# Nanobody variants against a XerD-like tyrosine recombinase

The target was the Tyr recombinase domain of a XerD-like protein from Streptococcus mitis: AEKKAEKPEILDLDSFWQGSDFPEGRLLALLILEMGLLPSEILALKVADINLDFQVLRIQKASQQRIVTIPTSLLSELEPLMGQTYLFERTGKAYSRQWAFRQLEAFVKEKGFPALSAQALREQFILRQIENKVDLYEIAKKSGLKTVLTLEKYR

The starting binder was a 117-residue nanobody: QLQLVESGGGLVQAGGSMRLSCAASGFSRIHIGGWHRQAPGKQRELVAKIAFDITAYDDSVKGRFTISRDNTKNTVYLQMNSLKVEDTAVYYCAAKVFVRGVSEDYWGQGTQVTVSS

Predicted starting complex, target first:
Amino acid sequence: AEKKAEKPEILDLDSFWQGSDFPEGRLLALLILEMGLLPSEILALKVADINLDFQVLRIQKASQQRIVTIPTSLLSELEPLMGQTYLFERTGKAYSRQWAFRQLEAFVKEKGFPALSAQALREQFILRQIENKVDLYEIAKKSGLKTVLTLEKYR
Amino acid sequence: QLQLVESGGGLVQAGGSMRLSCAASGFSRIHIGGWHRQAPGKQRELVAKIAFDITAYDDSVKGRFTISRDNTKNTVYLQMNSLKVEDTAVYYCAAKVFVRGVSEDYWGQGTQVTVSS
């Protein structure tokens, strides 16, 4: 018989807002934690799909898109990068997934959370939305999930 | 060189309609973001703005004006219906350009809209 799953705990990640030797990893972590974005979505994100005046960004997947609100806390983190093509780029080319994950891993280790994966950060986003009484359908929409089924376990 | 060119203004009777256009030459990174207007003796005010398919309007024009964008032409339109004398103003389109993380607003020369009773 399968063991009954326990609800994950919300972590204290306030230190993520402090400076870091791994600024790309830090920004990646904050985007996952605060906006619920997938690393693949973040690495494909072009600055043309970010509008700081409306505080929104657009995630495009095949023939679908979703608009995600940018928390005010992230505006100062994003504004310096708005002259680029990709949010995460080197010399006009998007960073590789492998490199980006190494930066994320280094960042979370620096902050004392060496086992904290991108998936676990996205879970923290979901848990925090539920704690703040955000409707499950809205959480699914922000996260790019087609149904709320995977979210029911967090209720 | 960046240029924003407004067109479509003119004289129209109250209750009428008019469509303004704003075109940007040259730059794919230029966001034509909206329309402002300035009536005689008044400050320039936001009328409508657009990002992607999201729009926002000043309360005085909601339900009467519609902003839209044609990305293939890098052109933004303002459809103005049920025009009132109070809509008389010079209408400006605006764009934002980001340089080293600092935004700058760019304006066209404006197009006059005059609504007669």
């Amino acid at each position: 018989a399968e063991k009954k799953a326990e609800k994950p705990e919300i972590l204290d990640l306030d230190s993520f807002w402090q400076g870091s030797d791994f600024p790309e990893g830090r920004l990646l972590a904050l985007l996952i934690l605060e906006m619920g974005l997938l690393p693949s979505e973040i690495l494909a994100l072009k600055v043309a799909d970010i509008n700081l005046d409306f505080q929104v960004l657009r995630i495009q997947k095949a023939s679908q898109q979703r608009i995600v609100t940018i928390p005010t806390s992230l505006l100062s983190e994003l504004e310096p990068l708005m002259g680029q093509t990709y949010l995460f780029e080197r010399t006009g080319k998007a960073y590789s997934r492998q490199w980006a994950f190494r930066q994320l891993e280094a960042f979370v280790k620096e902050k004392g959370f060496p086992a904290l994966s991108a998936q676990a950060l996205r879970e923290q986003f979901i848990l925090r939305q539920i704690e703040n009484k955000v409707d499950l359908y809205e959480i699914a929409k922000k996260s790019g999930l087609k149904t709320v089924l995977t979210l029911e376990k967090y209720r | 060189q960046l240029q924003l060119v407004e067109s479509g203004g003119g004289l129209v009777q109250a209750g009428g309609s008019m469509r303004l256009s704003c075109a940007a030459s040259g730059f794919s990174r230029i966001h034509i973001g909206g329309w402002h207007r300035q009536a005689p003796g008044k400050q320039r005010e936001l009328v409508a703005k657009i990002a992607f398919d999201i729009t926002a309007y000043d309360d005085s024009v909601k339900g009467r004006f519609t902003i839209s964008r044609d990305n293939t032409k890098n052109t933004v339109y303002l459809q103005m219906n049920s025009l009132k004398v109070e809509d008389t103003a010079v209408y400006y389109c605006a764009a934002k350009v980001f340089v080293r993380g600092v935004s700058e607003d760019y304006w066209g020369q404006g197009t006059q809209v005059t609504v007669s009773s």

Numbering runs sequentially along each chain, with no antibody scheme. The target site comprised loop residues Val47 to Asn51, Asp53, Phe54, Gly83 and Gln84, strand residues Val56, Arg58 and Ile67, and helical Met82. All structures and binding changes here were computed, not measured.

Each step was compared with the reference, the best design so far. Initially this was the starting nanobody, which could not be placed reliably on the target.

## 1. Position 52

Aspartate in place of Phe52, in the binder's CDR2 loop, weakened the modelled interaction. An aromatic ring gave way to a small acid, but neither design had a dependable pose to explain the loss.

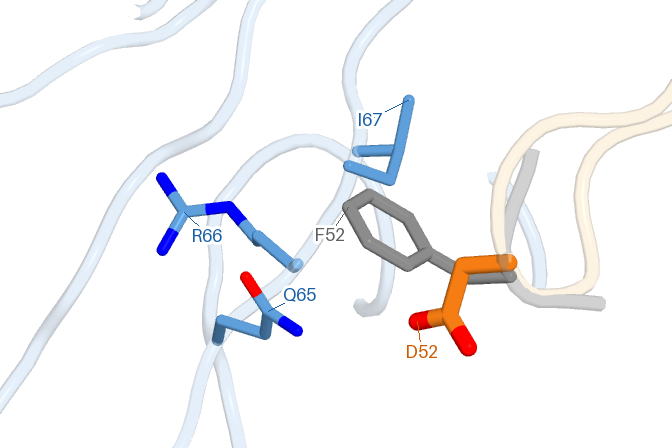
Aspartate (orange) in place of Phe52 (gray), with target Gln65, Arg66 and Ile67 (blue) and the old binder overlaid on the new pose. In every panel, a dashed line is a polar contact in that particular model; the discussion ignores those that don't recur across predictions.

## 2. Position 98

Arginine in place of Phe98, in CDR3, left predicted binding about the same. Placement stayed uncertain with either the ring or the positive charge, and the mutation was not kept.

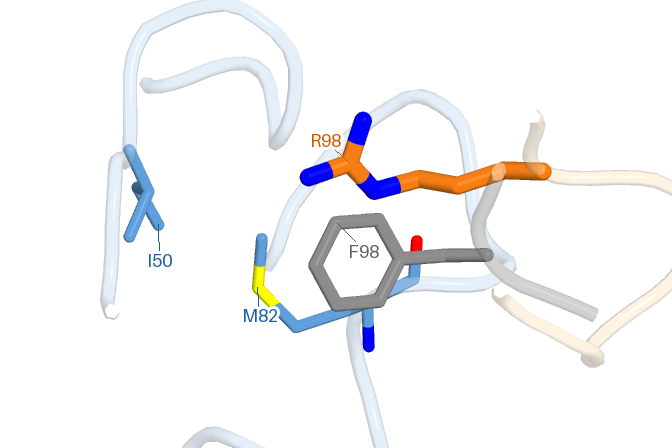
Arginine in place of Phe98, binders overlaid, with target Ile50 and Met82.

## 3. Position 49

Tyrosine in place of Lys49, in CDR2, made a poorer predicted binder. A flexible, charged side chain became a neutral ring, with no trustworthy contacts to interpret.

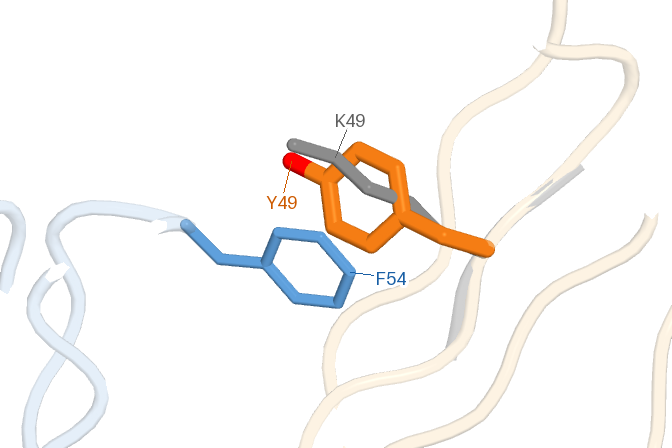
Tyrosine in place of Lys49, binders overlaid, with target Phe54.

## 4. Position 56

With histidine in place of Ala56, in CDR2, the modelled interaction got weaker. Histidine added bulk and polarity, but the unsettled poses left the cause open.

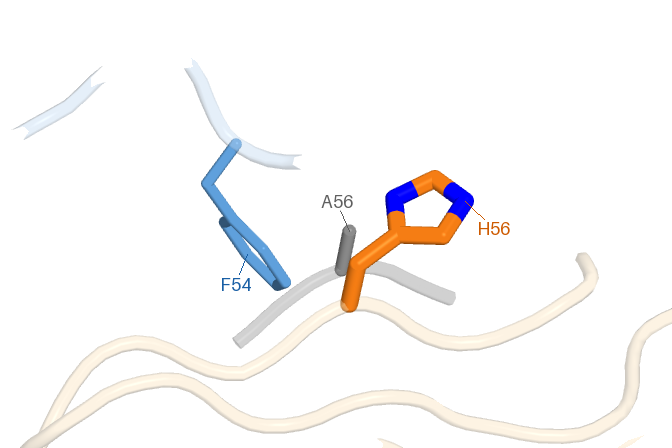
Histidine in place of Ala56, with target Phe54.

## 5. Position 52

Serine in place of Phe52 gave a poorer predicted binder, again without a reliable pose. Since neutral serine and charged aspartate both did harm, losing the ring was the likely common cause.

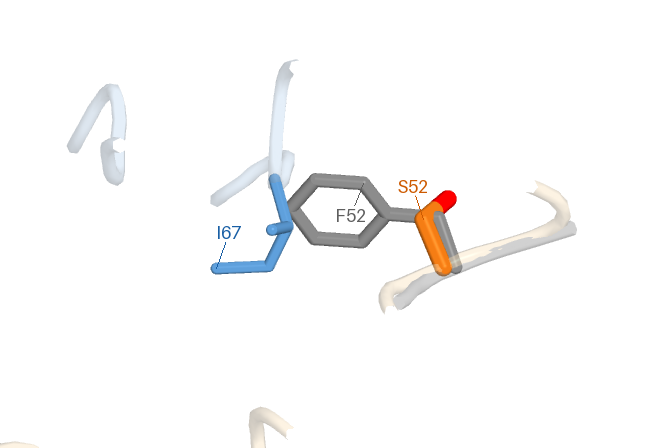
Serine in place of Phe52, binders overlaid, with target Ile67.

## 6. Position 101

Phenylalanine in place of Gly101, in CDR3, weakened the modelled interaction. The loop may have needed glycine's flexibility, though no credible pose was available to check this.

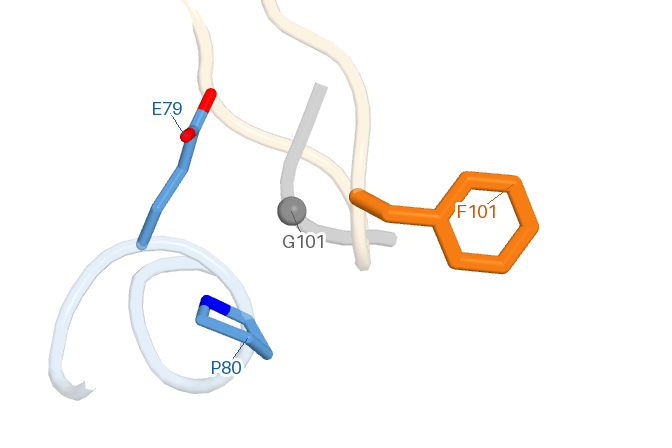
Phenylalanine in place of Gly101, with target Glu79 and Pro80.

## 7. Position 32

Glutamine in place of Ile32, in CDR1, made a far better predicted binder. The nanobody now took a defined pose, with Gln32 hydrogen bonding to target Asn51 and Asp53 and resting against target Asp53 and Phe54. An amide can donate and accept hydrogen bonds, which probably suited this polar patch better than isoleucine's hydrocarbon. This design became the reference.

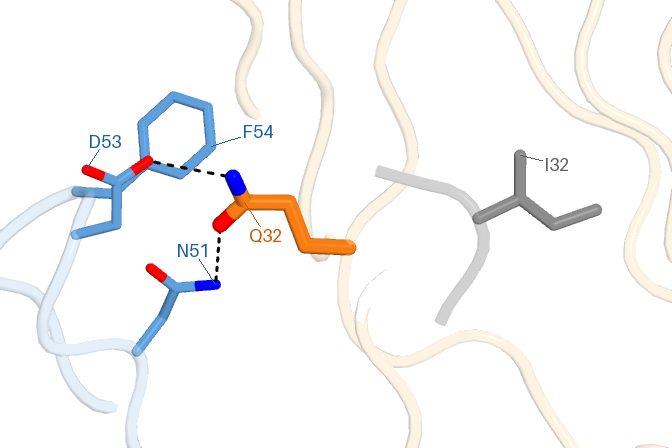
Glutamine in place of Ile32, binders overlaid, with target Asn51, Asp53 and Phe54.

## 8. Position 103

With phenylalanine in place of Ser103, in CDR3, the modelled interaction got stronger, and the mutation was kept. Serine had made no lasting contact, whereas the ring lay against the target's nonpolar Val47 and Met82. Binder His31 also gained a hydrogen bond to target Asn51, while binder Asp53 lost its bond to target Gln65. Which change, if any, caused the gain was unclear.

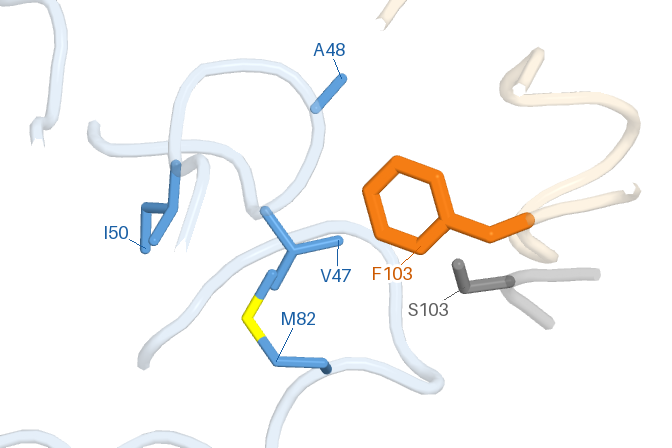
Phenylalanine in place of Ser103, with target Val47, Ala48, Ile50 and Met82.

## 9. Position 50

Phenylalanine in place of the binder's Ile50, in CDR2, gave a far poorer predicted binder. Isoleucine had only grazed target Phe54, yet the defined pose vanished. The larger ring may have disturbed the nanobody's own packing.

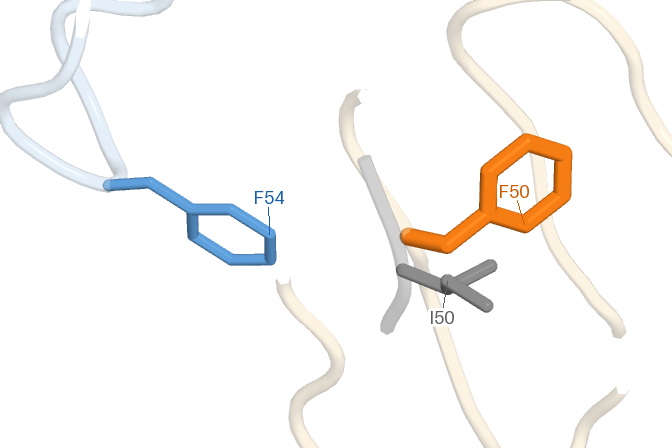
Phenylalanine in place of binder Ile50, with target Phe54.

## 10. Position 103

Threonine in place of Phe103 left the modelled interaction essentially unchanged, and the reference stood. The position lost touch with target Val47 and Met82, and binder His31 lost hydrogen bonds to target Asn51 and the Ala48 backbone.

Other shifts may have compensated: binder Gln32 settled against target Asp53, binder Asp53 regained its bond to target Gln65, and binder Arg29 no longer sat near the like charge of target Arg58. The ring's packing thus seemed dispensable.

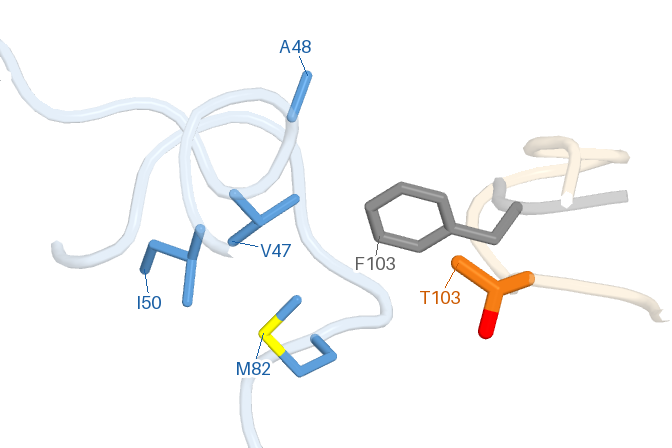
Threonine in place of Phe103, with target Val47, Ala48, Ile50 and Met82.

## 11. Position 56

Isoleucine in place of Ala56 produced a comparable predicted binder and was not retained. Either side chain leaned on target Phe54, while binder Lys49 lost its packing against target Asp53. Extra nonpolar bulk apparently fitted without adding anything.

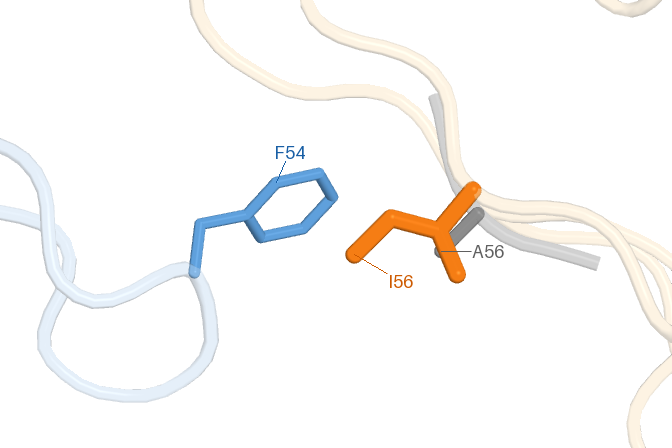
Isoleucine in place of Ala56, with target Phe54.

## 12. Position 31

Methionine in place of His31, in CDR1, weakened the modelled interaction. Histidine had hydrogen bonded to target Asn51 and the backbone of target Ala48 and Ile50. Methionine kept only the packing against Ala48, and binder Lys49 no longer pressed on target Asp53.

Methionine's side chain cannot donate hydrogen bonds. As the other losses had been tolerated in steps 10 and 11, the bond to target Ile50 may have mattered most.

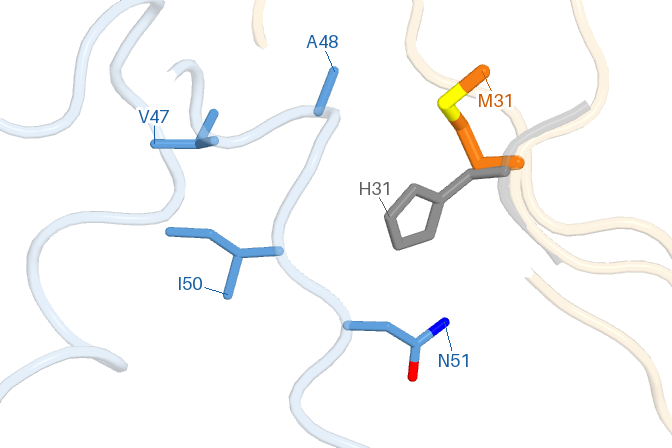
Methionine in place of His31, with target Val47, Ala48, Ile50 and Asn51.

## 13. Position 103

With methionine in place of Phe103, predicted binding held roughly level, so phenylalanine stayed. Methionine found no stable partner, and binder His31 and Arg29 lost the same contacts as in step 10. Binder Gln32, Phe52 and Phe98 gained packing against target Asp53, Ala48 and Met82, respectively, perhaps making up the difference. The contacts did not explain why serine alone fared worse here.

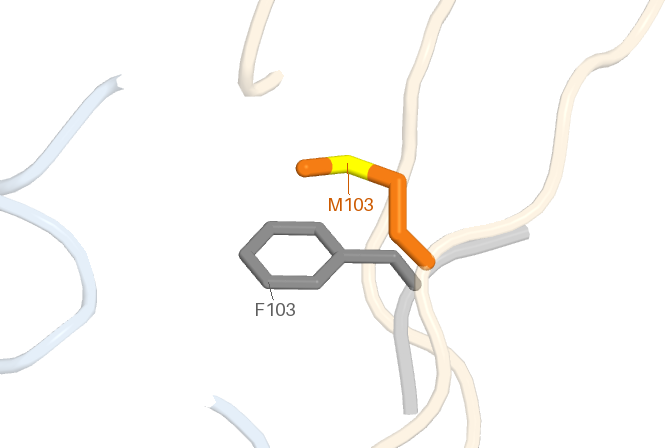
Methionine in place of Phe103, binders overlaid, with no target residue near enough to draw.

## 14. Position 52

Asparagine in place of Phe52 made the modelled interaction much weaker. The ring had nestled among target Asp49, Ile50, Asn51, Val56 and Arg58, and without it the nanobody could not be placed reliably. Asparagine, like aspartate and serine, was probably too small and polar to cover this surface.

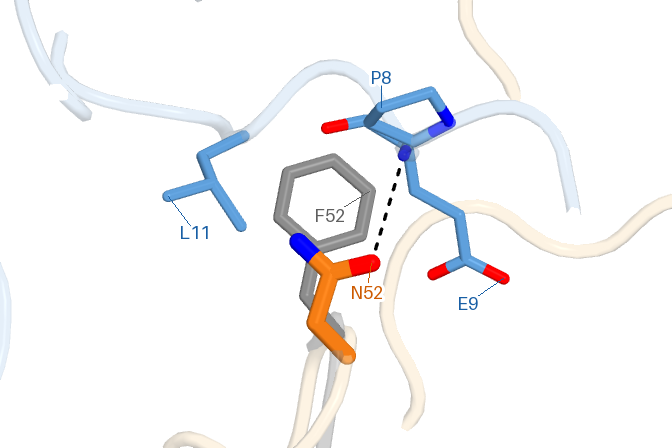
Asparagine in place of Phe52, binders overlaid, with target Pro8, Glu9 and Leu11.

## 15. Position 54

Tyrosine in place of Ile54, in CDR2, yielded a far poorer predicted binder. It kept isoleucine's contacts with target Phe54 and Val56 and also reached target Ile67. However, binder His31, Lys49 and Phe52 lost packing against target Ala48, Asp53 and Asn51, respectively. The bulkier side chain may have levered the binder away from the target loop.

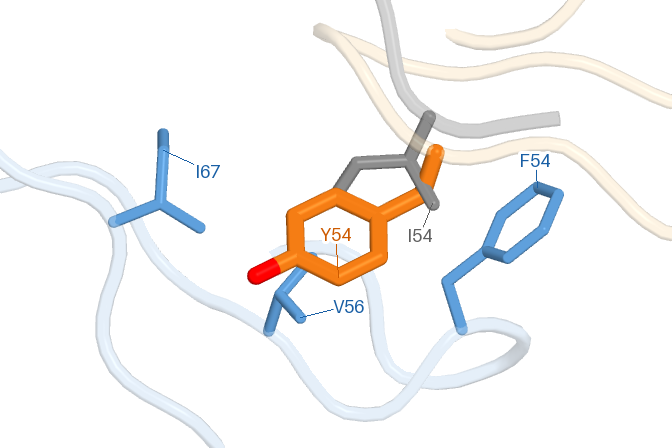
Tyrosine in place of Ile54, with target Phe54, Val56 and Ile67.

## 16. Position 49

Histidine in place of Lys49 greatly weakened the modelled interaction and left the pose uncertain. Lysine had lain along target Asp53 and Phe54, forming a salt bridge with the aspartate. Histidine, shorter and mostly neutral, presumably lacked the reach and charge to replace it. The tyrosine of step 3 had also lacked that charge.

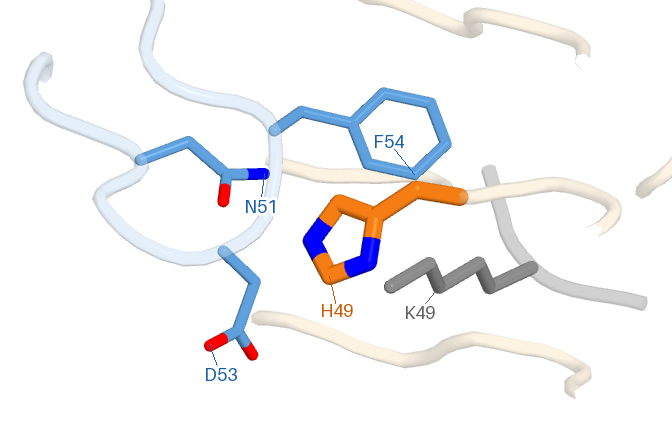
Histidine in place of Lys49, with target Asn51, Asp53 and Phe54.

## 17. Position 29

Glutamate in place of Arg29, in CDR1, gave a better predicted binder, which became the reference. Arginine had held a positive charge near target Arg58. Glutamate only brushed that residue, so relief of repulsion was a likelier explanation than a new salt bridge.

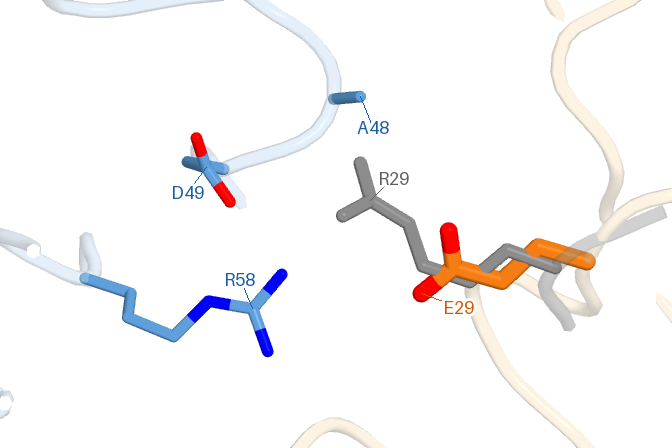
Glutamate in place of Arg29, with target Ala48, Asp49 and Arg58.

## What the predictions favored

The best design overall carried Glu29, Gln32 and Phe103: QLQLVESGGGLVQAGGSMRLSCAASGFSEIHQGGWHRQAPGKQRELVAKIAFDITAYDDSVKGRFTISRDNTKNTVYLQMNSLKVEDTAVYYCAAKVFVRGVFEDYWGQGTQVTVSS

It was a far better predicted binder than the start, with an interface modelled at moderate confidence.

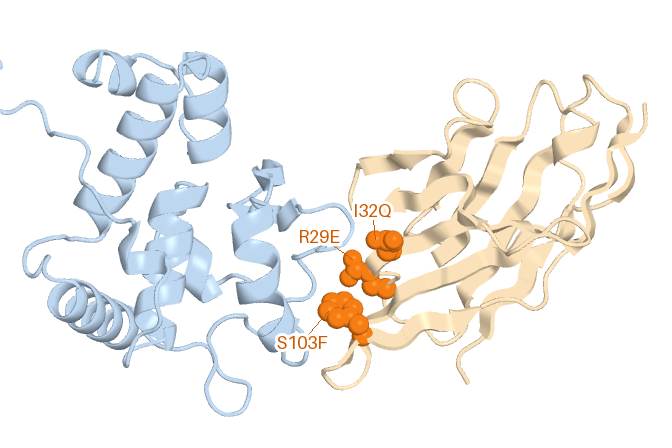
The final complex, with the target pale blue, the binder pale orange and side chains that differ from the start as orange spheres.

The predictions favored hydrogen bonding side chains in CDR1: His31 for the target's loop backbone, and Gln32 for target Asn51 and Asp53. In CDR2 they favored the long, positive Lys49 beside target Asp53, aromatic Phe52 spanning loop and strand, and aliphatic residues at binder positions 54 and 56 against target Phe54. Binder position 103 was more permissive, accepting phenylalanine, threonine or methionine.

They argued against a positive charge at binder position 29 near target Arg58, methionine at 31, small polar residues at 52, and aromatic rings at binder positions 49, 50 and 54.